# Tuning a minibinder against a melon pentatricopeptide repeat protein

The target is a pentatricopeptide repeat-containing protein from Cucumis melo var. makuwa.

Target sequence: MWVFLLTSKLLRLYTSFGYMEDAHQVFDEIGNHNFSALAWNSLISGYAELGLYVDALALYFQTVEEGVEPDHFTFPRVLKACGGIGSIQTGEAVHRHVVRSGFAGHVFILNALVDMYSKCGSIVRAREVFDQIVYKDIVSWNSMLTGYTPWASL

Starting minibinder: SVRGRLEFAQKLREGAQGFERFVAEQLQLAEEAEDRDDAQVANLERLLARIRRLIRRTEAKIAEYERQL

Here is the predicted structure of the unmutated complex.
């Protein structure tokens, strides 16, 4: 028990400083059978925040295979990775997972969905999600504006 | 329900295939680059193999769920 608590703390420390090779090495050395959802989600979020979208998505798909659920902080990072690689099919799969997990009512996840669809070039899907947001904030509007100017972004 | 699990697995396969296509494109670009990074190529090859295995496992689950209907 104490070993898992210390390892989880070390993992979060490494990911918070962007030491992803060290974090992943710790993750591999302990064996993923004994990691909590928090450890998996920390690693995914760390990769996504650094723009390492391929690594973040690889871990996301591994969590799905292992039956580990992303939390409400991790889903936006996974969606950011989908938009970063521009795969609308990957983004739609994650969107379906958000709905199935019961997180579709969270404004910051809806904002991440709008941004993902905008970056993947689907203004129609971005707008459909945008219209679901009851109290739109500045992030909501900025995410939708990305959808209207994808040709300017290169 | 079995139908619900099947529909989710089908969507997951589609998403994993989208990711596979992206990684395959990145691998081709890395192999053809003038400043080729052999470590990057090897990492992408390993990742592509893992994604393909996941797709095969997901297809097997889809087939299993279809037999239960």
């Amino acid at each position: 028990m104490w070993v898992f608590l210390l390892t989880s703390k070390l993992l979060r420390l490494y990911t918070s400083f962007g030491y992803m090779e060290d974090a992943h090495q710790v993750f591999d050395e302990i064996g993923n059978h004994n990691f909590s959802a928090l450890a998996w989600n920390s690693l995914i979020s760390g990769y996504a925040e650094l723009g390492l979208y391929v690594d973040a998505l690889a871990l996301y798909f591994q969590t799905v295979e292992e039956g580990v659920e992303p939390d409400h902080f991790t889903f936006p990072r996974v969606l950011k990775a989908c938009g970063g690689i521009g795969s609308i099919q990957t983004g739609e799969a994650v969107h379906r997972h958000v709905v199935r997990s019961g997180f579709a009512g969270h404004v910051f996840i809806l904002n991440a969905l709008v941004d993902m669809y905008s970056k993947c070039g689907s203004i129609v899907r971005a707008r459909e999600v945008f219209d679901q947001i009851v109290y739109k904030d500045i992030v909501s509007w900025n995410s939708m504006l990305t959808g209207y100017t994808p040709w300017a972004s290169l | 329900s079995v139908r619900g699990r099947l529909e989710f697995a089908q969507k997951l396969r589609e998403g994993a295939q989208g990711f596979e296509r992206f990684v395959a494109e990145q691998l081709q670009l890395a192999e053809e680059a003038e400043d080729r990074d052999d470590a990057q190529v090897a990492n992408l090859e390993r990742l592509l193999a893992r994604i393909r295995r996941l797709i095969r496992r997901t297809e097997a689950k889809i087939a299993e769920y279809e037999r239960q209907l």

All structures and binding effects described here are predicted by computation, not measured in a laboratory.

## Around target E65, I85 and F61

Step 1 is R57E in binder helix 2, where the arginine rests against target E65 and forms a salt bridge with it. The modelled interaction gets weaker. The variant cannot be placed reliably on the target, probably because an attractive charge pair has become two acids that repel each other. The starting design remains the running best.

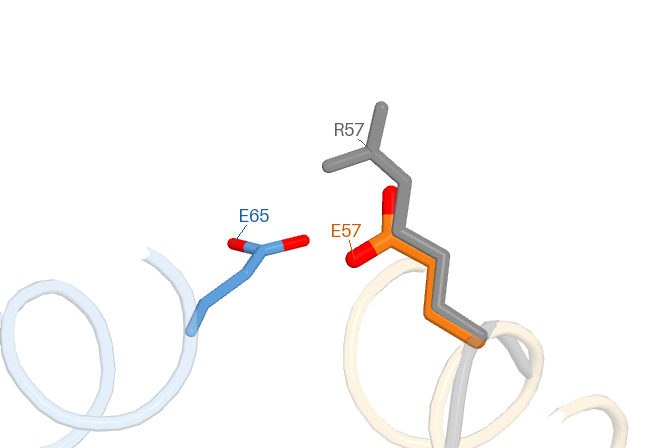
R57E beside target E65, with the old side chain in gray, the new one in orange and the target residue in blue. Each close-up shows one of several predicted models, with close polar atoms joined by dashes; the text goes by what most predictions agree on, which may be fewer bonds.

Step 2 makes F22L in helix 1, at a phenylalanine lying against target V54 and I85. The result is a predicted loss, with no dependable binding geometry. Leucine is also hydrophobic, so this spot may care about the flat shape of a ring more than greasiness alone.

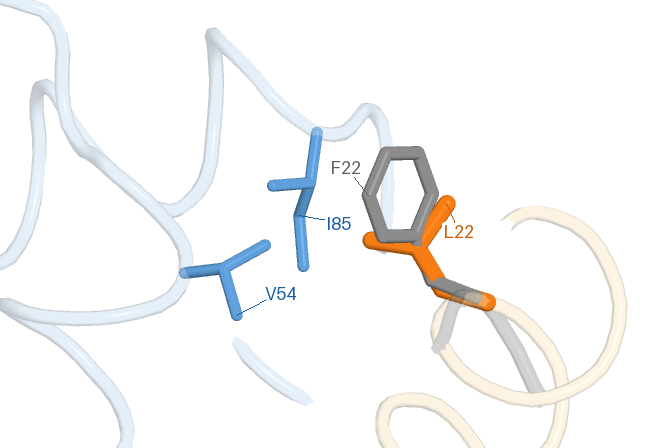
F22L next to target V54 and I85.

Step 3 tries F19Y in helix 1. The binder's F19 sits among target V54, L57, A58, F61 and I85, while its backbone hydrogen bonds to target T90. The variant is a poorer predicted binder, and its position on the target is uncertain. Tyrosine adds only a hydroxyl, but burying that group among nonpolar side chains likely costs both room and hydrogen bonds to water.

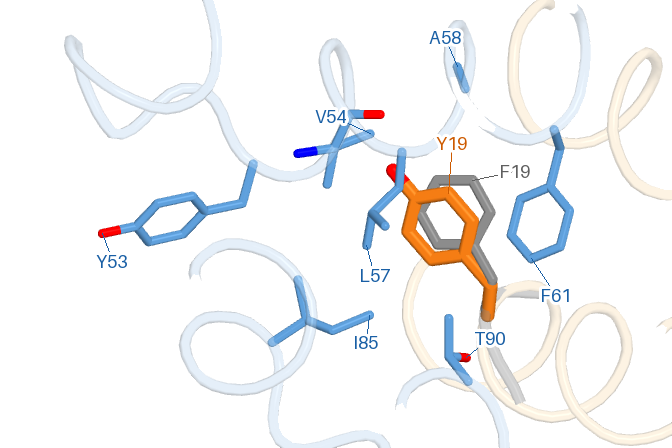
F19Y amid target Y53, V54, L57, A58, F61, I85 and T90.

Step 4 is G4Y, near the start of helix 1, where glycine only grazes target R100. The predicted binding is essentially unchanged, and the mutation is not kept. Tyrosine also just brushes R100, so the large ring seems to find little to hold. Elsewhere, binder K11 gains a salt bridge to target E92 and binder A16 loses its packing against target F61.

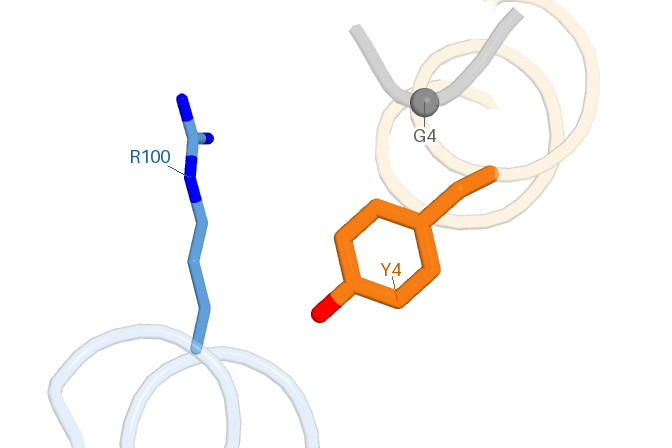
G4Y near target R100.

Step 5 combines A16S and F22H in helix 1 with L54I in helix 2. Beforehand, A16 touches target F61, F22 touches target V54 and I85, and L54 touches target F61 and E65. The calculation favors the trio, which becomes the running best.

S16 now only skims F61, H22 keeps I85 but lets go of V54, and I54 keeps F61 but lets go of E65. The binder's unchanged I51 also comes to rest on F61. Repacking around that aromatic side chain may be the benefit, and histidine preserves a ring at position 22, but no single mutation can be given the credit.

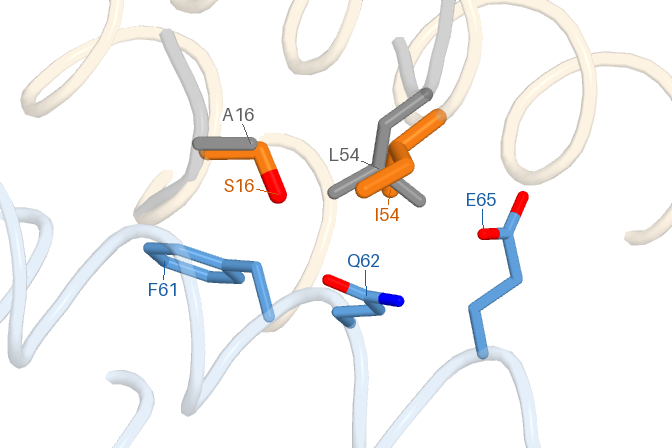
L54I and A16S with target F61, Q62 and E65.

## Helix 1 along target S87 to R100

Step 6 introduces F8H, replacing a binder ring that lies against target R96, H97 and R100. This brings a large predicted loss. No trustworthy complex emerges, and a plausible reason is that the smaller, more polar histidine covers the target's histidine ring and arginine stems less well. A swap accepted at position 22 need not transfer to another site.

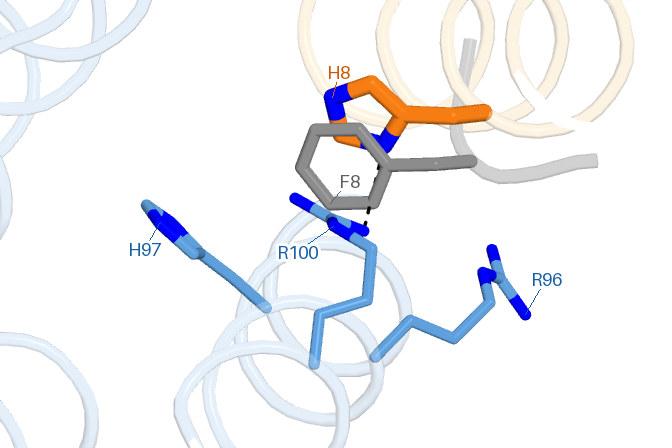
F8H with target R96, H97 and R100.

Step 7 is G18P, at a binder glycine in light contact with target S87, Q89 and T90. The variant is expected to be a weaker binder. It docks differently, and P18 makes no consistent contact with the target. Proline adds bulk and restricts the backbone, either of which could disturb the neighboring F19.

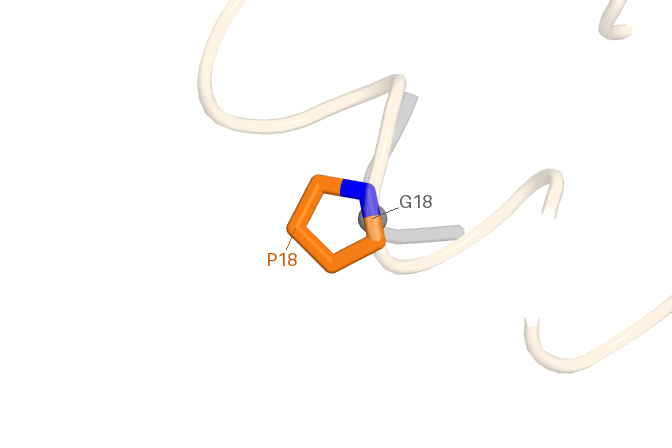
Close-up of G18P in the binder.

Step 8 makes G15T, H22M and I54N together. The G15 backbone hydrogen bonds to target T90, H22 leans on target I85, and I54 leans on target F61. The modelled interaction gets much weaker, leaving no reliable arrangement to inspect. Threonine could crowd a close backbone approach, methionine gives up the ring, and asparagine puts a polar amide at a hydrophobic contact. Their separate effects cannot be untangled.

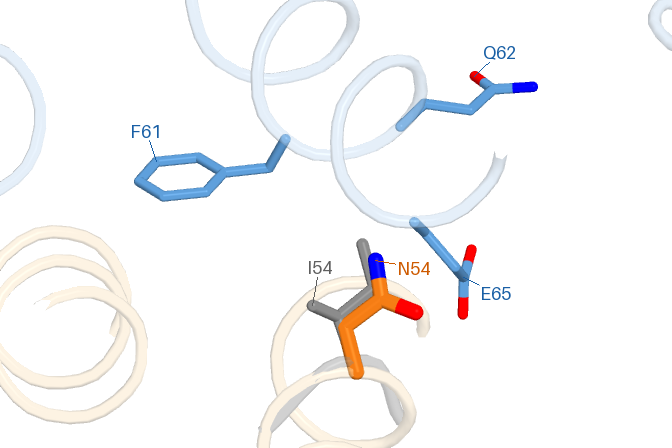
I54N with target F61, Q62 and E65.

Step 9 tries E14S, where the binder's glutamate only just reaches target Q89. It is a predicted gain and joins the running best. Serine's contact with Q89 is similarly marginal, so the contacts do not explain the improvement.

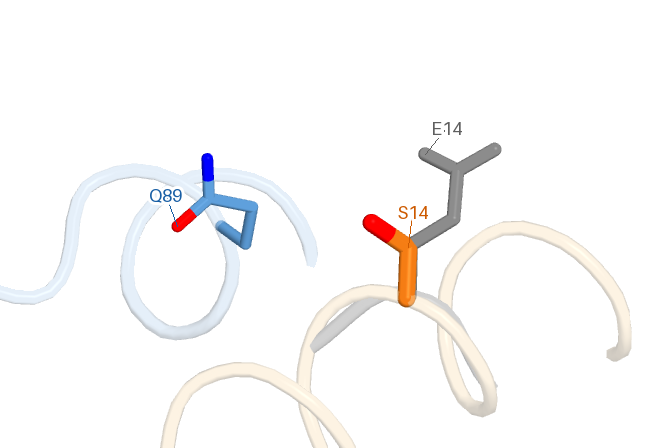
E14S beside target Q89.

Step 10 is G18A, at the glycine that skirts target S87, Q89 and T90. The calculation strongly disfavors it. The binder shifts to another orientation, in which A18 has no stable partner. Since helix-friendly alanine and helix-breaking proline both lose, the position probably needs glycine's tiny size or its unusual range of backbone angles.

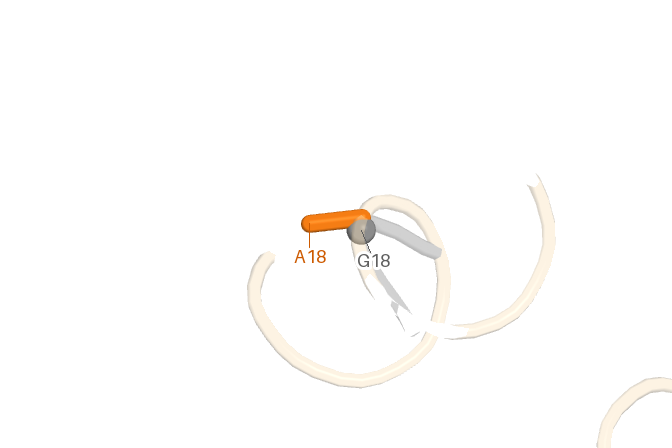
Close-up of G18A in the binder.

Step 11 brings together F8I and L12M in helix 1 and R50D in helix 2. F8 lies on target R96, H97 and R100, L12 meets target F61 and V64, and R50 grazes target Q62. The combination is a far poorer predicted binder.

The binder moves to a different patch, with I8 on target H24 and F27, M12 on target Y47 and L59, and D50 brushing target V54. These new contacts likely reflect a lost fit at the original site. Removing the F8 ring is one suspect, though either of the other mutations could contribute.

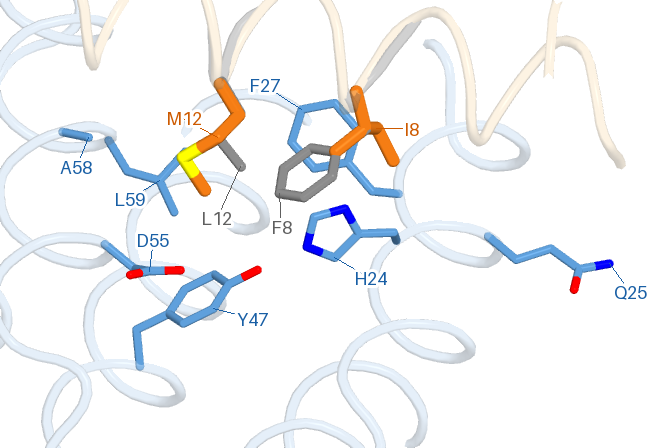
F8I and L12M with target residues including H24, F27, Y47 and L59.

Step 12 changes helix 1 with G4A, F8K and K11M. In the running best, G4 has no consistent partner, F8 covers target R96, H97 and R100, and K11 lies along target E92, A93 and R96. The predicted loss is large.

Even so, the A4 backbone hydrogen bonds to target R100, K8 forms a salt bridge with target E69, and M11 rests on target A93, R96 and H97. Binder L12 and I54 pick up packing against target E65 as binder R57 loses it, and the S14 backbone bonds to target Q89. New contacts evidently do not guarantee a better design. Losing the phenylalanine may outweigh them, which would agree with step 6, but it is not isolated here.

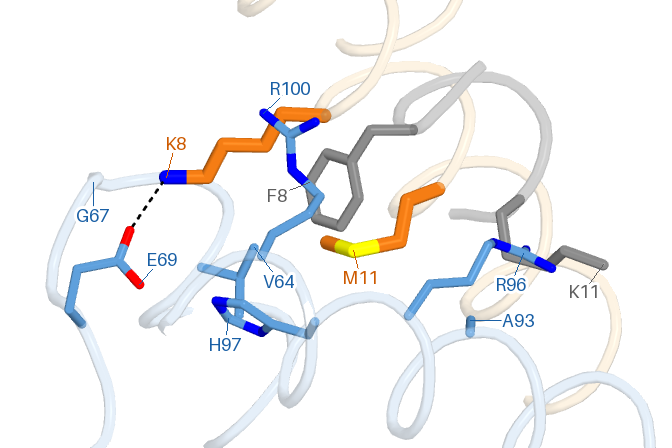
K11M and F8K with target residues including E69, A93, R96, H97 and R100.

## Helix 2 beside target F61 and Q62

Step 13 is R50L, at a binder arginine that makes only glancing contact with target Q62. The variant is expected to be a much weaker binder, and it has no well-defined placement. So slight a contact does not account for this. The arginine may contribute through its charge, since the nearby target helix carries the acidic D55 and E65.

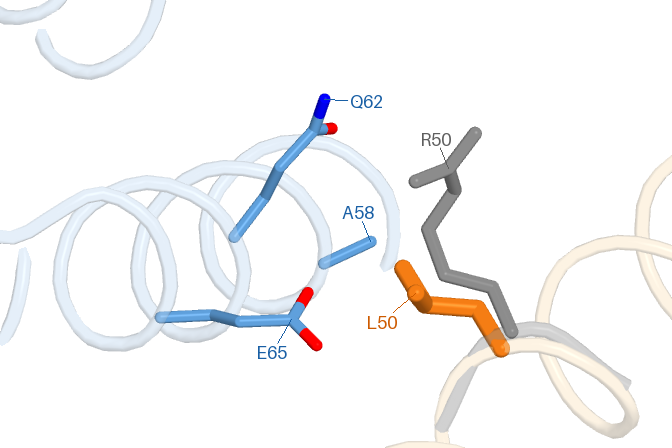
R50L near target A58, Q62 and E65.

Step 14 makes I51V, shortening a binder side chain that has rested on target F61 since step 5. The modelled interaction gets far weaker, and the docking becomes uncertain. Valine has the same branching and just one carbon fewer, which suggests that isoleucine's full reach is needed to meet F61 or to brace the binder's helices.

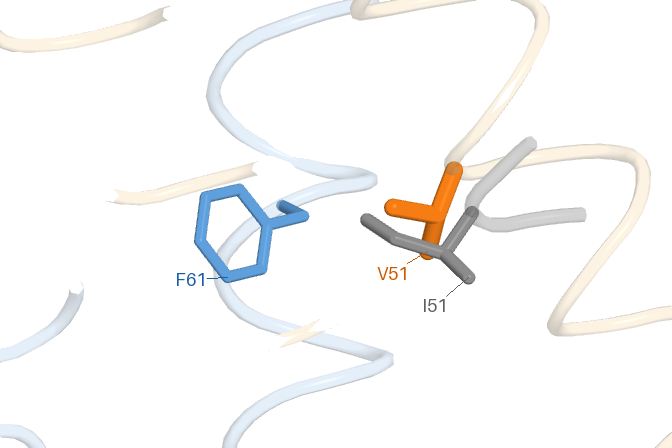
I51V beside target F61.

## Contacts across both target helices

Step 15 applies F19Y to the current running best, in which F19 nestles against target V54, L57, A58 and F61 and bonds through its backbone to target T90. The outcome is a large predicted loss. The binder relocates, with Y19 hydrogen bonding to target T7 and touching T7 and L10. As in step 3, the original nonpolar pocket appears to have no place for a hydroxyl.

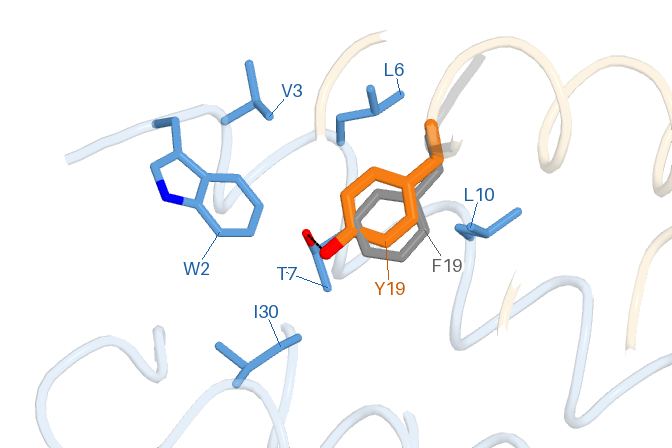
F19Y with target W2, V3, L6, T7, L10 and I30.

Step 16 tries R50A, at the helix 2 arginine on the fringe of target Q62. It is heavily disfavored by the calculation. The binder settles elsewhere, with A50 against target Q25. Both a small and a large nonpolar replacement lose, as does the combination containing aspartate, so positive charge or a long polar side chain may be what matters.

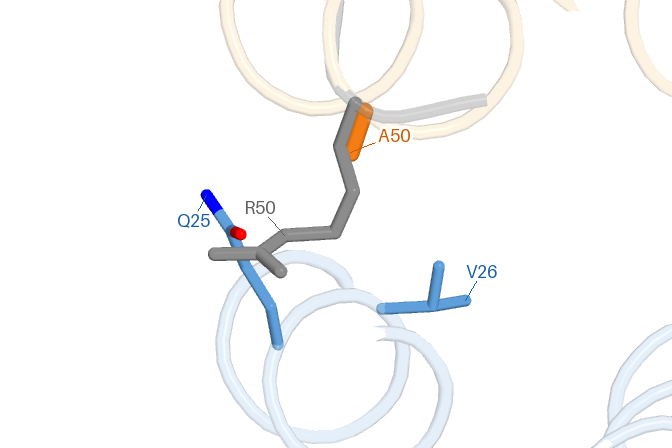
R50A with target Q25 and V26.

Step 17 is K11I in helix 1, where lysine stretches along target E92, A93 and R96. This gives a much better predicted binder and becomes the running best.

I11 keeps A93 and R96 and gives up E92. The binder's G4 and S14 gain backbone hydrogen bonds to target R100 and Q89 respectively, while binder F8 trades target R96 for V64. A compact hydrophobic side chain probably suits A93 and the stem of R96, and it removes a positive charge beside that arginine, perhaps letting the helix seat more closely. Methionine in step 12 is accompanied by similar backbone bonds, so F8K may mask a benefit there.

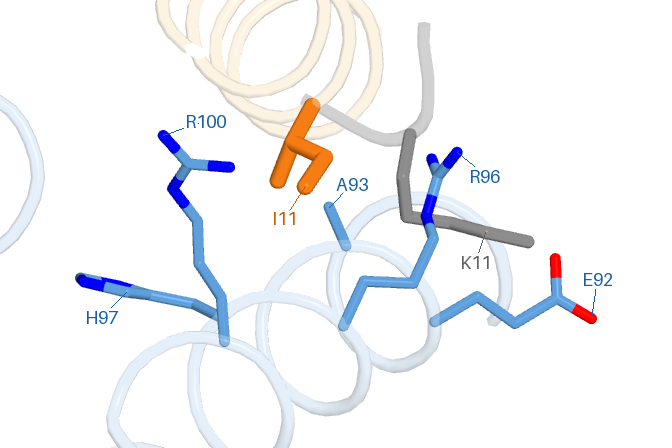
K11I with target E92, A93, R96, H97 and R100.

Step 18 makes F19G, at the binder residue whose ring meets target V54, L57, A58 and F61 and whose backbone bonds to target T90. The modelled interaction gets much weaker, with no convincing bound arrangement. Glycine could still offer the backbone bond, but it likely leaves the hydrophobic pocket empty and loosens the helix.

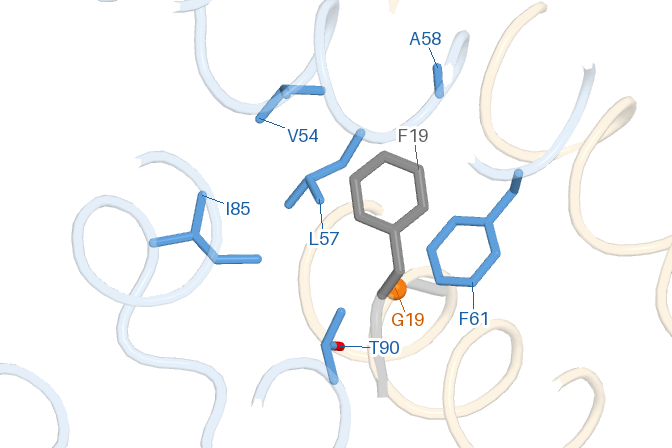
F19G amid target V54, L57, A58, F61, I85 and T90.

## The interface as a whole

The best design overall comes from step 17 and carries K11I, E14S, A16S, F22H and L54I. It is expected to be a much stronger binder than the start, and its interface is predicted with confidence.

Final sequence: SVRGRLEFAQILRSGSQGFERHVAEQLQLAEEAEDRDDAQVANLERLLARIRRIIRRTEAKIAEYERQL

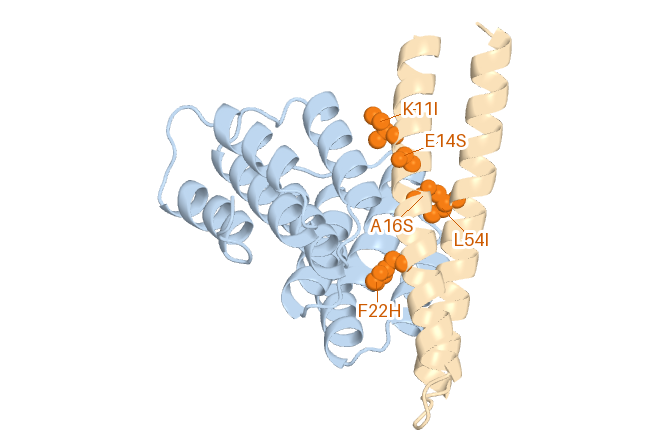
The final complex, with the target in pale blue, the binder in pale orange and the side chains that differ from the start as orange spheres.

The predictions favor a hydrophobic center anchored by two binder phenylalanines: F19 against target V54, L57, A58 and F61, and F8 against target V64, H97 and R100. Aliphatic side chains fill in around them, with I11 on target A93 and R96, L12 on target V64, and I51 and I54 on target F61. The small S16 also meets F61 and the H22 ring covers target I85, although these two and I54 are supported only as a group.

Around that center, the favored design makes backbone hydrogen bonds from G4 to target R100, from S14 to target Q89, and from G15 and F19 to target T90. Binder R21 also hydrogen bonds to Q89, and salt bridges pair binder E7 with target R100 and binder R57 with target E65.

The calculations also favor keeping glycine at binder position 18 and arginine at 50, despite their sparse contacts. They argue against replacing F8, adding a hydroxyl to F19 or removing its ring, putting leucine at 22, shortening I51, or facing target E65 with an acid at 57.